The target is a bacterial aldolase.

Target sequence: MFAADGKCFDVAVDHGLFGEGSFLTGIEQMERAIATLVEAAPDAIQLSPGQARLLARIPGRKPALVLRTDVANVYGPARPRHLFSELVEDAVGQALRLDAACVVVNLLELPDEPELLRQCIGNVTRLRAACDPVGMPLMVEPLVFKPGEHGYGSDGDPAKILPLVRQAVELGADVIKADPTDDLADYPRVLEAAAPRPLLVRGGGRASEEEVLRRTADVMRLGASGIVYGRNVIQHPDPAGMTRRLMAIVHG

Starting minibinder sequence: DKAKELAEKLKKMSREERVKAMSEYQEKASEKFKKGELTLEDLDLAAVFVDHLMSENEKRKFARKEGLGWDFGPSIEGEWKVFQKFFEAIAKR

Structure prediction before any mutation:
């Protein structure tokens, strides 16, 4: 999943796993979405267990599989009374059978939700134990959320992001997937907290193509090891073209 | 690509002209919203307007102040409501 330059562009199309119909926009026909991405050749495609077979069946050179291993309910438009993150059964066994290059799991922190964080910590430690015997790389996705008008939204506060990234490191992450800070001037400290582990930056909400490209160039210049983008790629009117432009920036 | 065409057009406009164009767009998009006819293209155009009327720092500060996330939107309609908040902030300046 990492190229010879140590960089990675991972396209995330696992949002169908979260049980919300609005997340299906742009991936209604998953075979078509995967075929488009394979042609565009990002370094990796992040998929749910049920959809990963569509990539695994493709022979020859293709993007690496990053397998999503947990299901969380923080992503929907509502604020459920009880938040959770559940680890997929036999996650590493499934990853091996699917020829995954990496598994990914959330580490979620919200105000007044210590049980959710405890559950996520348990998921990470169980995955760490399963990954070690077979040499499966573990990506941990430390995400800080806060209540918003439409459920929960990302919290870009470096005072919260940095310690959670460090906690992912302490729990044994091989790769970090993290949000940008609200002010990118703070991001070198987050990168240092993850180092020497590669950190891939999340894409965030919908933005103009120019802004997405500019943000990508900025985080790569700051020393990020790459990006993990979803909606800004798959919902773009030309996902393959957008993938190629982002690849040029990540590896350029 | 209509988003790219709009971006090039906005680069040639003054801020006042951009705000006027944004307001005209907002009225048309609001009618689509009422009819359930908003598309991904409509959201892409909205993002282009915001990009050319607020700096990245201004957008981040506004989003933080309003409790808006920068991750997944819940739906086309949900994302539109977020852009409407940006449009309101821009129009008040």
């Amino acid at each position: 999943m990492f190229a010879a330059d140590g960089k990675c562009f991972d396209v995330a199309v696992d949002h169908g796993l979260f049980g919300e119909g609005s997340f299906l926009t742009g991936i209604e026909q998953m075979e078509r979405a995967i075929a488009t991405l394979v042609e565009a050749a990002p370094d990796a495609i992040q998929l749910s267990p049920g959809q990963a077979r569509l990539l695994a069946r493709i022979p020859g050179r293709k993007p690496a599989l990053v397998l999503r291993t947990d299901v969380a309910n923080v992503y929907g438009p509502a604020r459920p009374r009880h938040l959770f993150s559940e680890l997929v059964e036999d996650a590493v066994g499934q990853a091996l059978r699917l020829d995954a290059a990496c598994v990914v799991v959330n580490l979620l922190e919200l105000p007044d939700e210590p049980e959710l964080l405890r559950q996520c910590i348990g998921n990470v430690t169980r995955l760490r134990a399963a990954c070690d015997p077979v040499g499966m790389p573990l990506m941990v996705e430390p995400l800080v959320f806060k209540p918003g008008e439409h459920g929960y939204g990302s919290d870009g506060d470096p005072a919260k992001i940095l310690p959670l990234v460090r906690q992912a490191v302490e729990l044994g992450a091989d790769v970090i997937k993290a949000d940008p800070t609200d002010d990118l001037a703070d991001y070198p400290r987050v990168l240092e907290a993850a180092a020497p582990r590669p950190l891939l930056v999340r894409g965030g909400g919908r933005a103009s193509e120019e802004e997405v490209l500019r943000r990508t160039a900025d985080v790569m210049r700051l020393g990020a090891s790459g990006i993990v983008y979803g909606r800004n790629v798959i919902q773009h009117p030309d996902p393959a073209g957008m993938t190629r432009r982002l690849m040029a920036i990540v590896h350029g | 690509d209509k988003a790219k065409e709009l971006a090039e057009k906005l680069k040639k406009m003054s801020r006042e002209e951009r705000v006027k164009a944004m307001s005209e767009y907002q009225e048309k998009a609001s009618e689509k919203f009422k009819k359930g006819e908003l598309t991904l293209e409509d959201l892409d155009l909205a993002a282009v307007f915001v990009d050319h009327l607020m700096s990245e720092n201004e957008k981040r500060k506004f989003a933080r102040k309003e409790g808006l996330g920068w991750d997944f939107g819940p739906s086309i309609e949900g994302e539109w409501k977020v852009f409407q908040k940006f449009f309101e902030a821009i129009a008040k300046r």

All structures and binding changes described here are computed predictions rather than experimental observations.

## Round 1: K4D

Lys4, in the binder's first helix, only grazes the target's Glu209. What happens when K4D reverses its charge?

Prediction: The substitution is strongly damaging, and the model cannot place the binder reliably. Aspartate may repel Glu209, though so faint a contact hardly explains so large an effect.

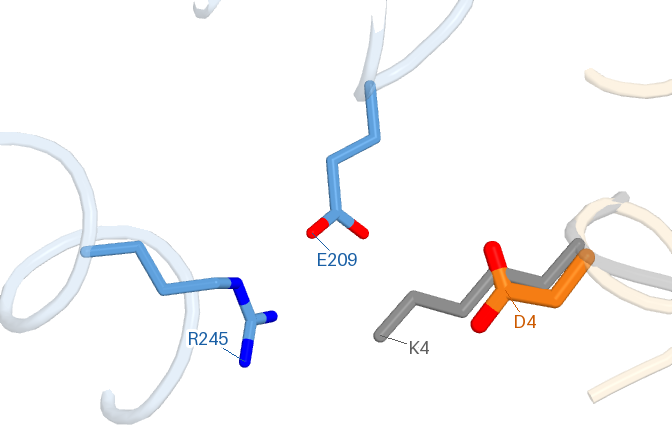
K4D near the target's Glu209 and Arg245, with the old side chain gray, the new one orange and target residues blue. Each close-up shows one of several predicted models, with close polar atoms joined by dashes; the text goes by what most predictions agree on, which may be fewer bonds.

## Round 2: D1A and R64L

The binder's Asp1 brushes the target's Pro237, while Arg64, in helix 4, lies against the target's Asp182 in a salt bridge. How do D1A and R64L fare together?

Prediction: The pair does heavy damage, leaving the binding position uncertain. Leucine cannot pair with a carboxylate, which makes R64L the likelier cause, but it is not tested alone.

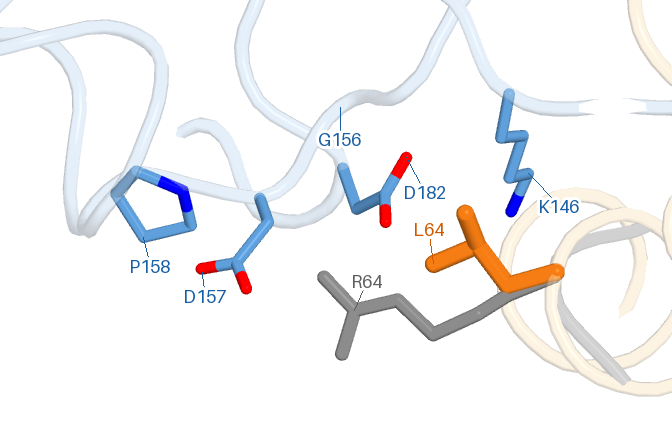
R64L overlaid on the baseline pose, near the target's Lys146, Asp157 and Asp182.

## Round 3: A47M and F72Y

Ala47, in binder helix 3, rests on the target's Ala207. The binder's loop residue Phe72 sits against the target's His15, Phe23 and Tyr75, and its backbone hydrogen-bonds to Arg231. What follows from A47M with F72Y?

Prediction: The combination is severely damaging, and no dependable complex emerges. Both side chains grow, so either could crowd a close fit.

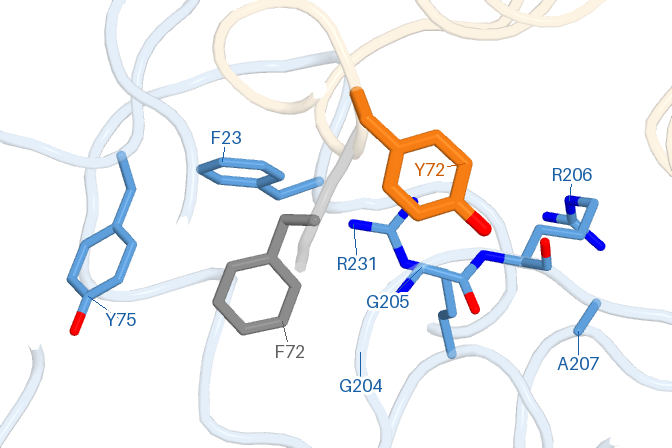
F72Y overlaid on the baseline pose, among the target's Phe23, Tyr75, Arg206 and Arg231.

## Round 4: E8R, L40F and E79Q

The binder's Glu8 lies near the target's similarly charged Glu210, and Leu40 in helix 3 contacts the target's Thr25 and Gln235. Glu79, in helix 5, forms salt bridges with the target's Arg206 and Arg231. What do E8R, L40F and E79Q do?

Prediction: They are damaging, and the binder's placement becomes doubtful. Arginine should suit Glu210, but neutralizing Glu79 or enlarging Leu40 may outweigh any benefit.

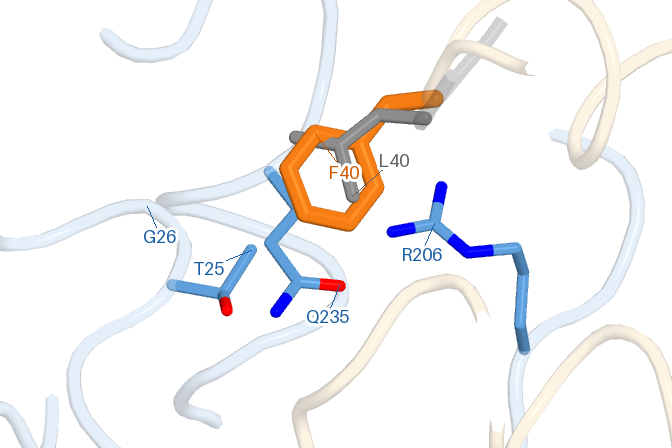
L40F beside the target's Thr25, Arg206 and Gln235.

## Round 5: D1V

Binder Asp1 has only its glancing contact with the target's Pro237. Does D1V make a difference?

Prediction: Valine is tolerated, with essentially no change, so the starting design remains the baseline. Val1 makes no lasting target contact. The charge here seems dispensable, adding to the suspicion of R64L in round 2.

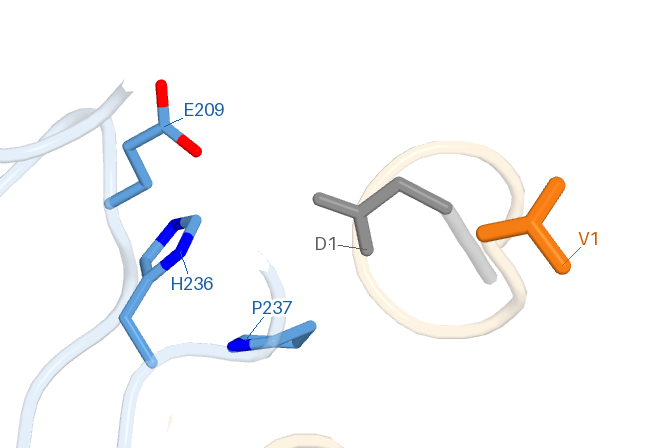
D1V near the target's Glu209, His236 and Pro237.

## Round 6: D51N, R60L and F72W

Asp51, in binder helix 3, hydrogen-bonds to the target's Ser208 and pairs with Arg214, close to Glu211. Arg60, in helix 4, hydrogen-bonds to the backbone of the target's Asp182, and Phe72 lies against the target's His15, Phe23 and Tyr75. How does the design respond to D51N, R60L and F72W?

Prediction: Severe damage results, with no trustworthy binding arrangement. The lost salt bridge, the lost hydrogen-bond donor and the larger ring could each contribute.

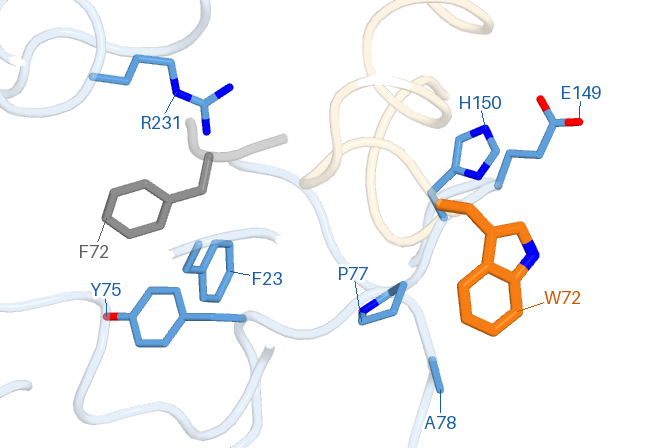
F72W overlaid on the baseline pose, near the target's Phe23, Tyr75, His150 and Arg231.

## Round 7: P74Y

The binder's loop residue Pro74 touches the target's Pro77 and hydrogen-bonds through its backbone to Ser22. What does P74Y bring?

Prediction: The substitution is about neutral and is not kept. Tyr74 gives up both contacts and leans on the target's Phe23, plausibly an even trade.

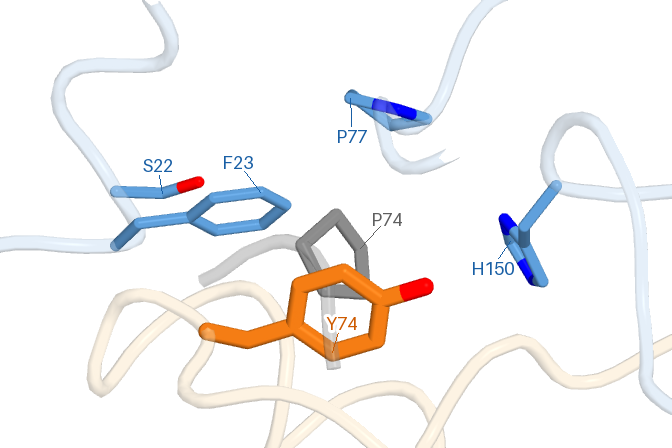
P74Y with the target's Ser22, Phe23, Pro77 and His150.

## Round 8: E56L

Glu56, in binder helix 4, forms a salt bridge with the target's Arg214 but also sits near Glu211. What is the net effect of E56L?

Prediction: Leucine proves highly damaging, and the model finds no convincing docking position. Attraction to the target's arginine probably matters more than repulsion from Glu211, and a nonpolar side chain is a poor match for this charged patch.

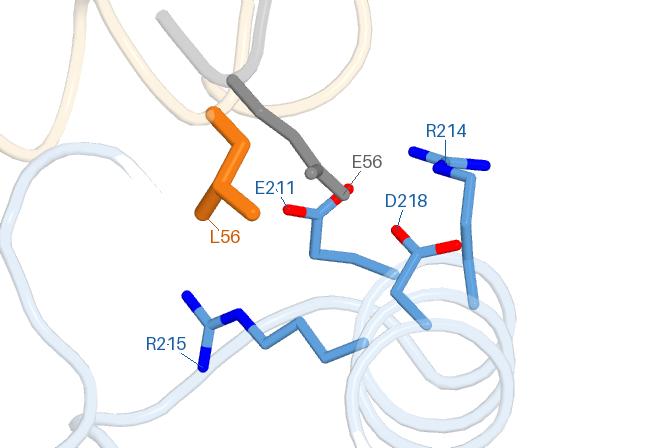
E56L facing the target's Glu211, Arg214, Arg215 and Asp218.

## Round 9: A63L and A91I

Neither Ala63 in binder helix 4 nor Ala91 in helix 5 keeps any contact with the target. What comes of A63L and A91I?

Prediction: The pair is strongly advantageous and becomes the baseline. Neither new residue holds a target contact, yet the binder's loop shifts. Trp70 gains a backbone hydrogen bond with the target's Ser154 as Asp71 loses its bond there, and Phe72 settles against the target's Gly205 and Arg206. The binder's Lys59 also loses its salt bridge to Glu211. The larger hydrophobic side chains may improve the binder's own packing and thereby position the loop.

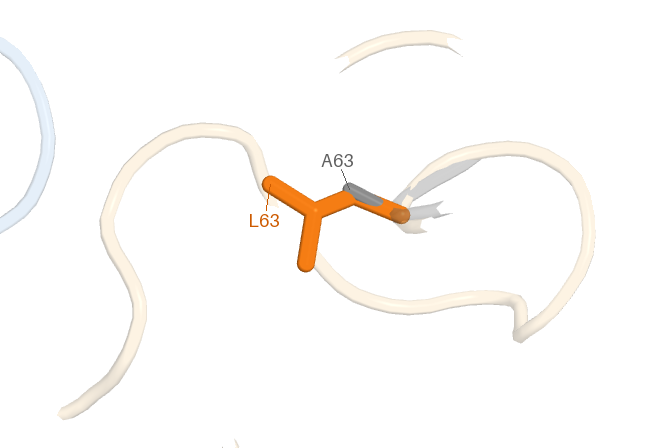
A63L, with no target residue close enough to be drawn.

## Round 10: P74D

In the baseline, binder Pro74 contacts the target's Phe23 and Pro77 and keeps its backbone bond to Ser22. How does P74D compare?

Prediction: Aspartate is advantageous and is carried forward. It retains the Ser22 and Phe23 contacts but loses Pro77. Elsewhere, the binder's Arg60 and Asp71 gain hydrogen bonds to the target backbone at Asp182 and Ser154, respectively. Asp74 forms no salt bridge, so the benefit may come from a small adjustment of the loop.

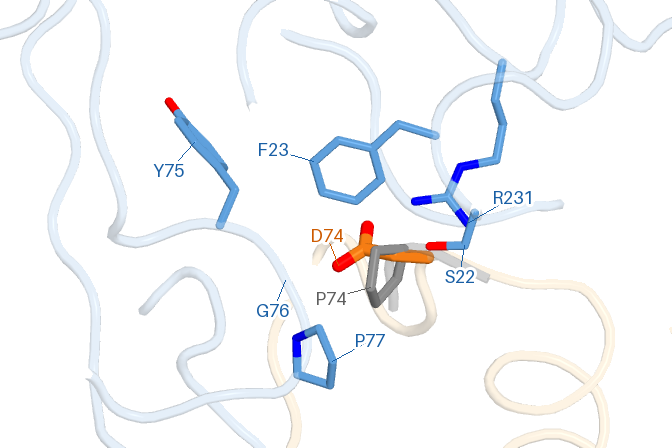
P74D near the target's Ser22, Phe23, Pro77 and Arg231.

## Round 11: R60I and K85R

Binder Arg60 now hydrogen-bonds to the backbone of the target's Thr181 and Asp182 and touches Leu184. Lys85, in helix 5, pairs with the target's Glu149. Where do R60I and K85R lead?

Prediction: Together they are very damaging, and the complex is no longer modelled with confidence. K85R preserves charge, whereas isoleucine cannot replace arginine's hydrogen bonds, so R60I is the more plausible cause.

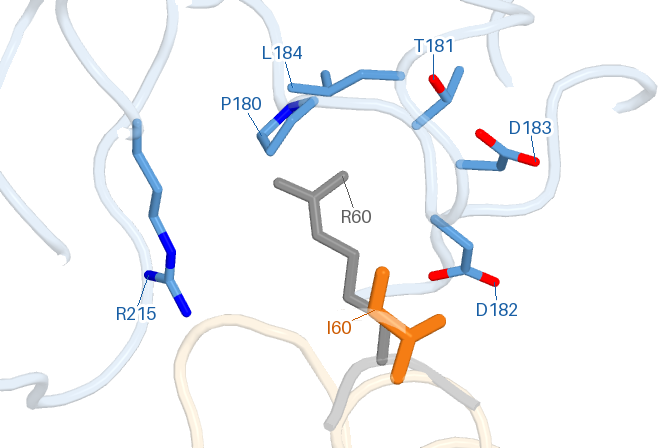
R60I beside the target's Thr181, Asp182, Leu184 and Arg215.

## Round 12: D74P, G78Q and Q84N

Binder Asp74 contacts the target's Ser22 and Phe23, while Gly78 and Gln84 in helix 5 have no persistent target partners. What happens when D74P restores proline alongside G78Q and Q84N?

Prediction: The set is advantageous, giving a new baseline. Pro74 regains the target's Pro77, Gln78 also rests against it, and Asn84 stays clear of the target. The hydrogen bonds gained in round 10 disappear, while the binder's Phe72 recovers a contact with Arg206. Fuller coverage of Pro77 may help, as may replacing a helical glycine, but no single substitution can be credited.

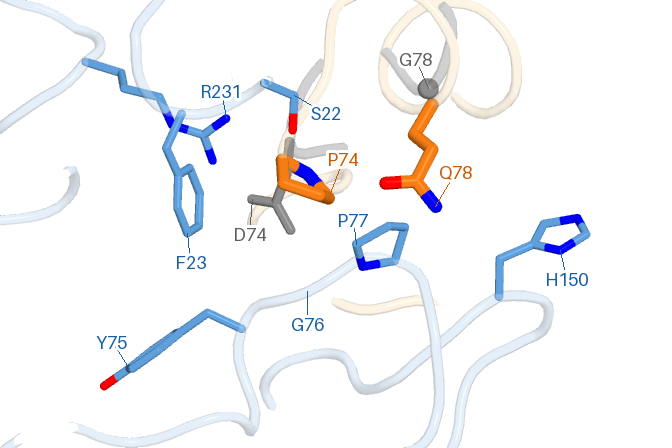
D74P and G78Q near the target's Ser22, Phe23 and Pro77.

## Round 13: A47L and E56R

Binder Ala47 fits against the target's Arg206 and Ala207, and Glu56 now pairs with the target's Arg215 while touching Glu211. What is the effect of A47L with E56R?

Prediction: The damage is large, and the binder has no well-defined position. Arg56 would bring positive charge toward Arg215, in line with the need for an acid suggested by round 8. Leu47 may also be too bulky.

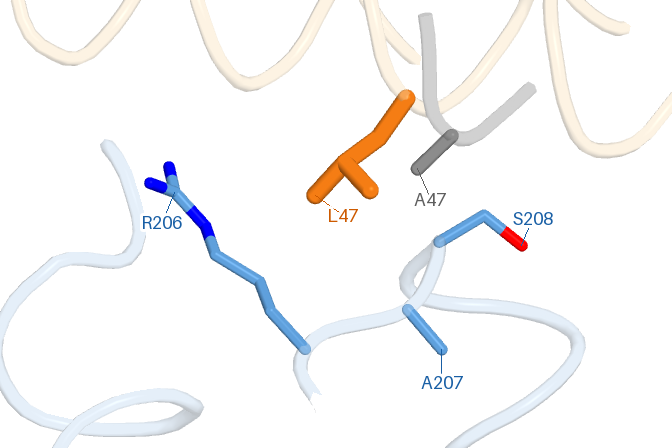
A47L against the target's Arg206, Ala207 and Ser208.

## Round 14: A47I and P74S

Binder Ala47 still meets the target's Arg206 and Ala207, and Pro74 meets Ser22, Phe23 and Pro77. How do A47I and P74S perform?

Prediction: This pair is strongly damaging, with no reliable placement. Position 74 has accepted both tyrosine and aspartate, so crowding by Ile47 is the likelier explanation, though unproven.

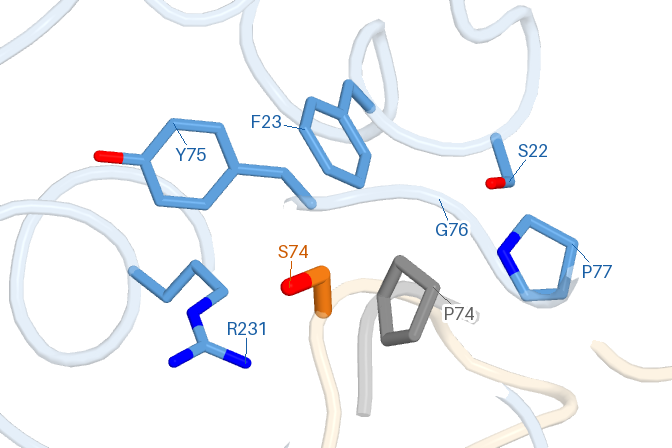
P74S near the target's Ser22, Phe23, Pro77 and Arg231.

## What the predictions favor

The best design comes from round 12. It carries A63L, G78Q, Q84N and A91I, and is predicted to bind far better than the starting design.

Final sequence: DKAKELAEKLKKMSREERVKAMSEYQEKASEKFKKGELTLEDLDLAAVFVDHLMSENEKRKFLRKEGLGWDFGPSIEQEWKVFNKFFEAIIKR

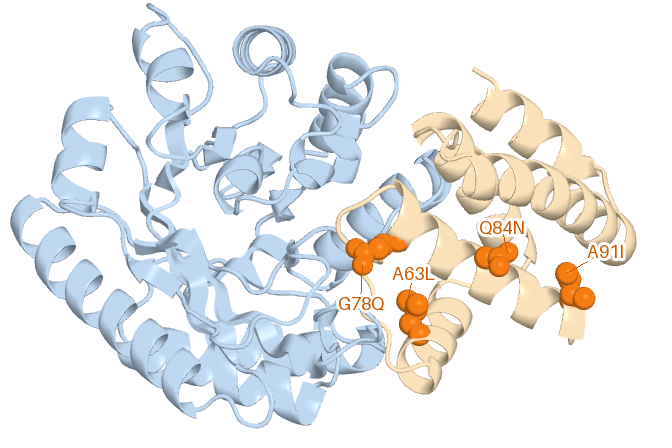
The whole final complex, with the target pale blue, the binder pale orange and side chains that differ from the start as orange spheres.

The modelled interface centers on the target's Gly203 to Ser208 stretch. The binder's Trp70 and Phe72 lie along it, Leu43 and Phe83 flank Arg206, and Asp51 hydrogen-bonds to Ser208. Around this center, the predictions favor complementary charges. The binder's Asp44 and Glu79 meet Arg206, Glu79 also meets Arg231, and Glu56 meets Arg215. Its Lys11 pairs with Glu210, Arg64 with Asp155 and Asp182, and Lys85 with Glu149.

Binder position 74 accepts varied side chains, and in the best design its proline joins Gln78 against the target's Pro77. Larger hydrophobic residues at binder positions 63 and 91 are favored as a pair, despite lying off the interface.

The clearest substitutions to avoid are aspartate at binder position 4 and leucine at 56. The predictions also argue for keeping Ala47 small, Phe72 unchanged and arginine at 60 and 64, although that evidence comes only from combined substitutions.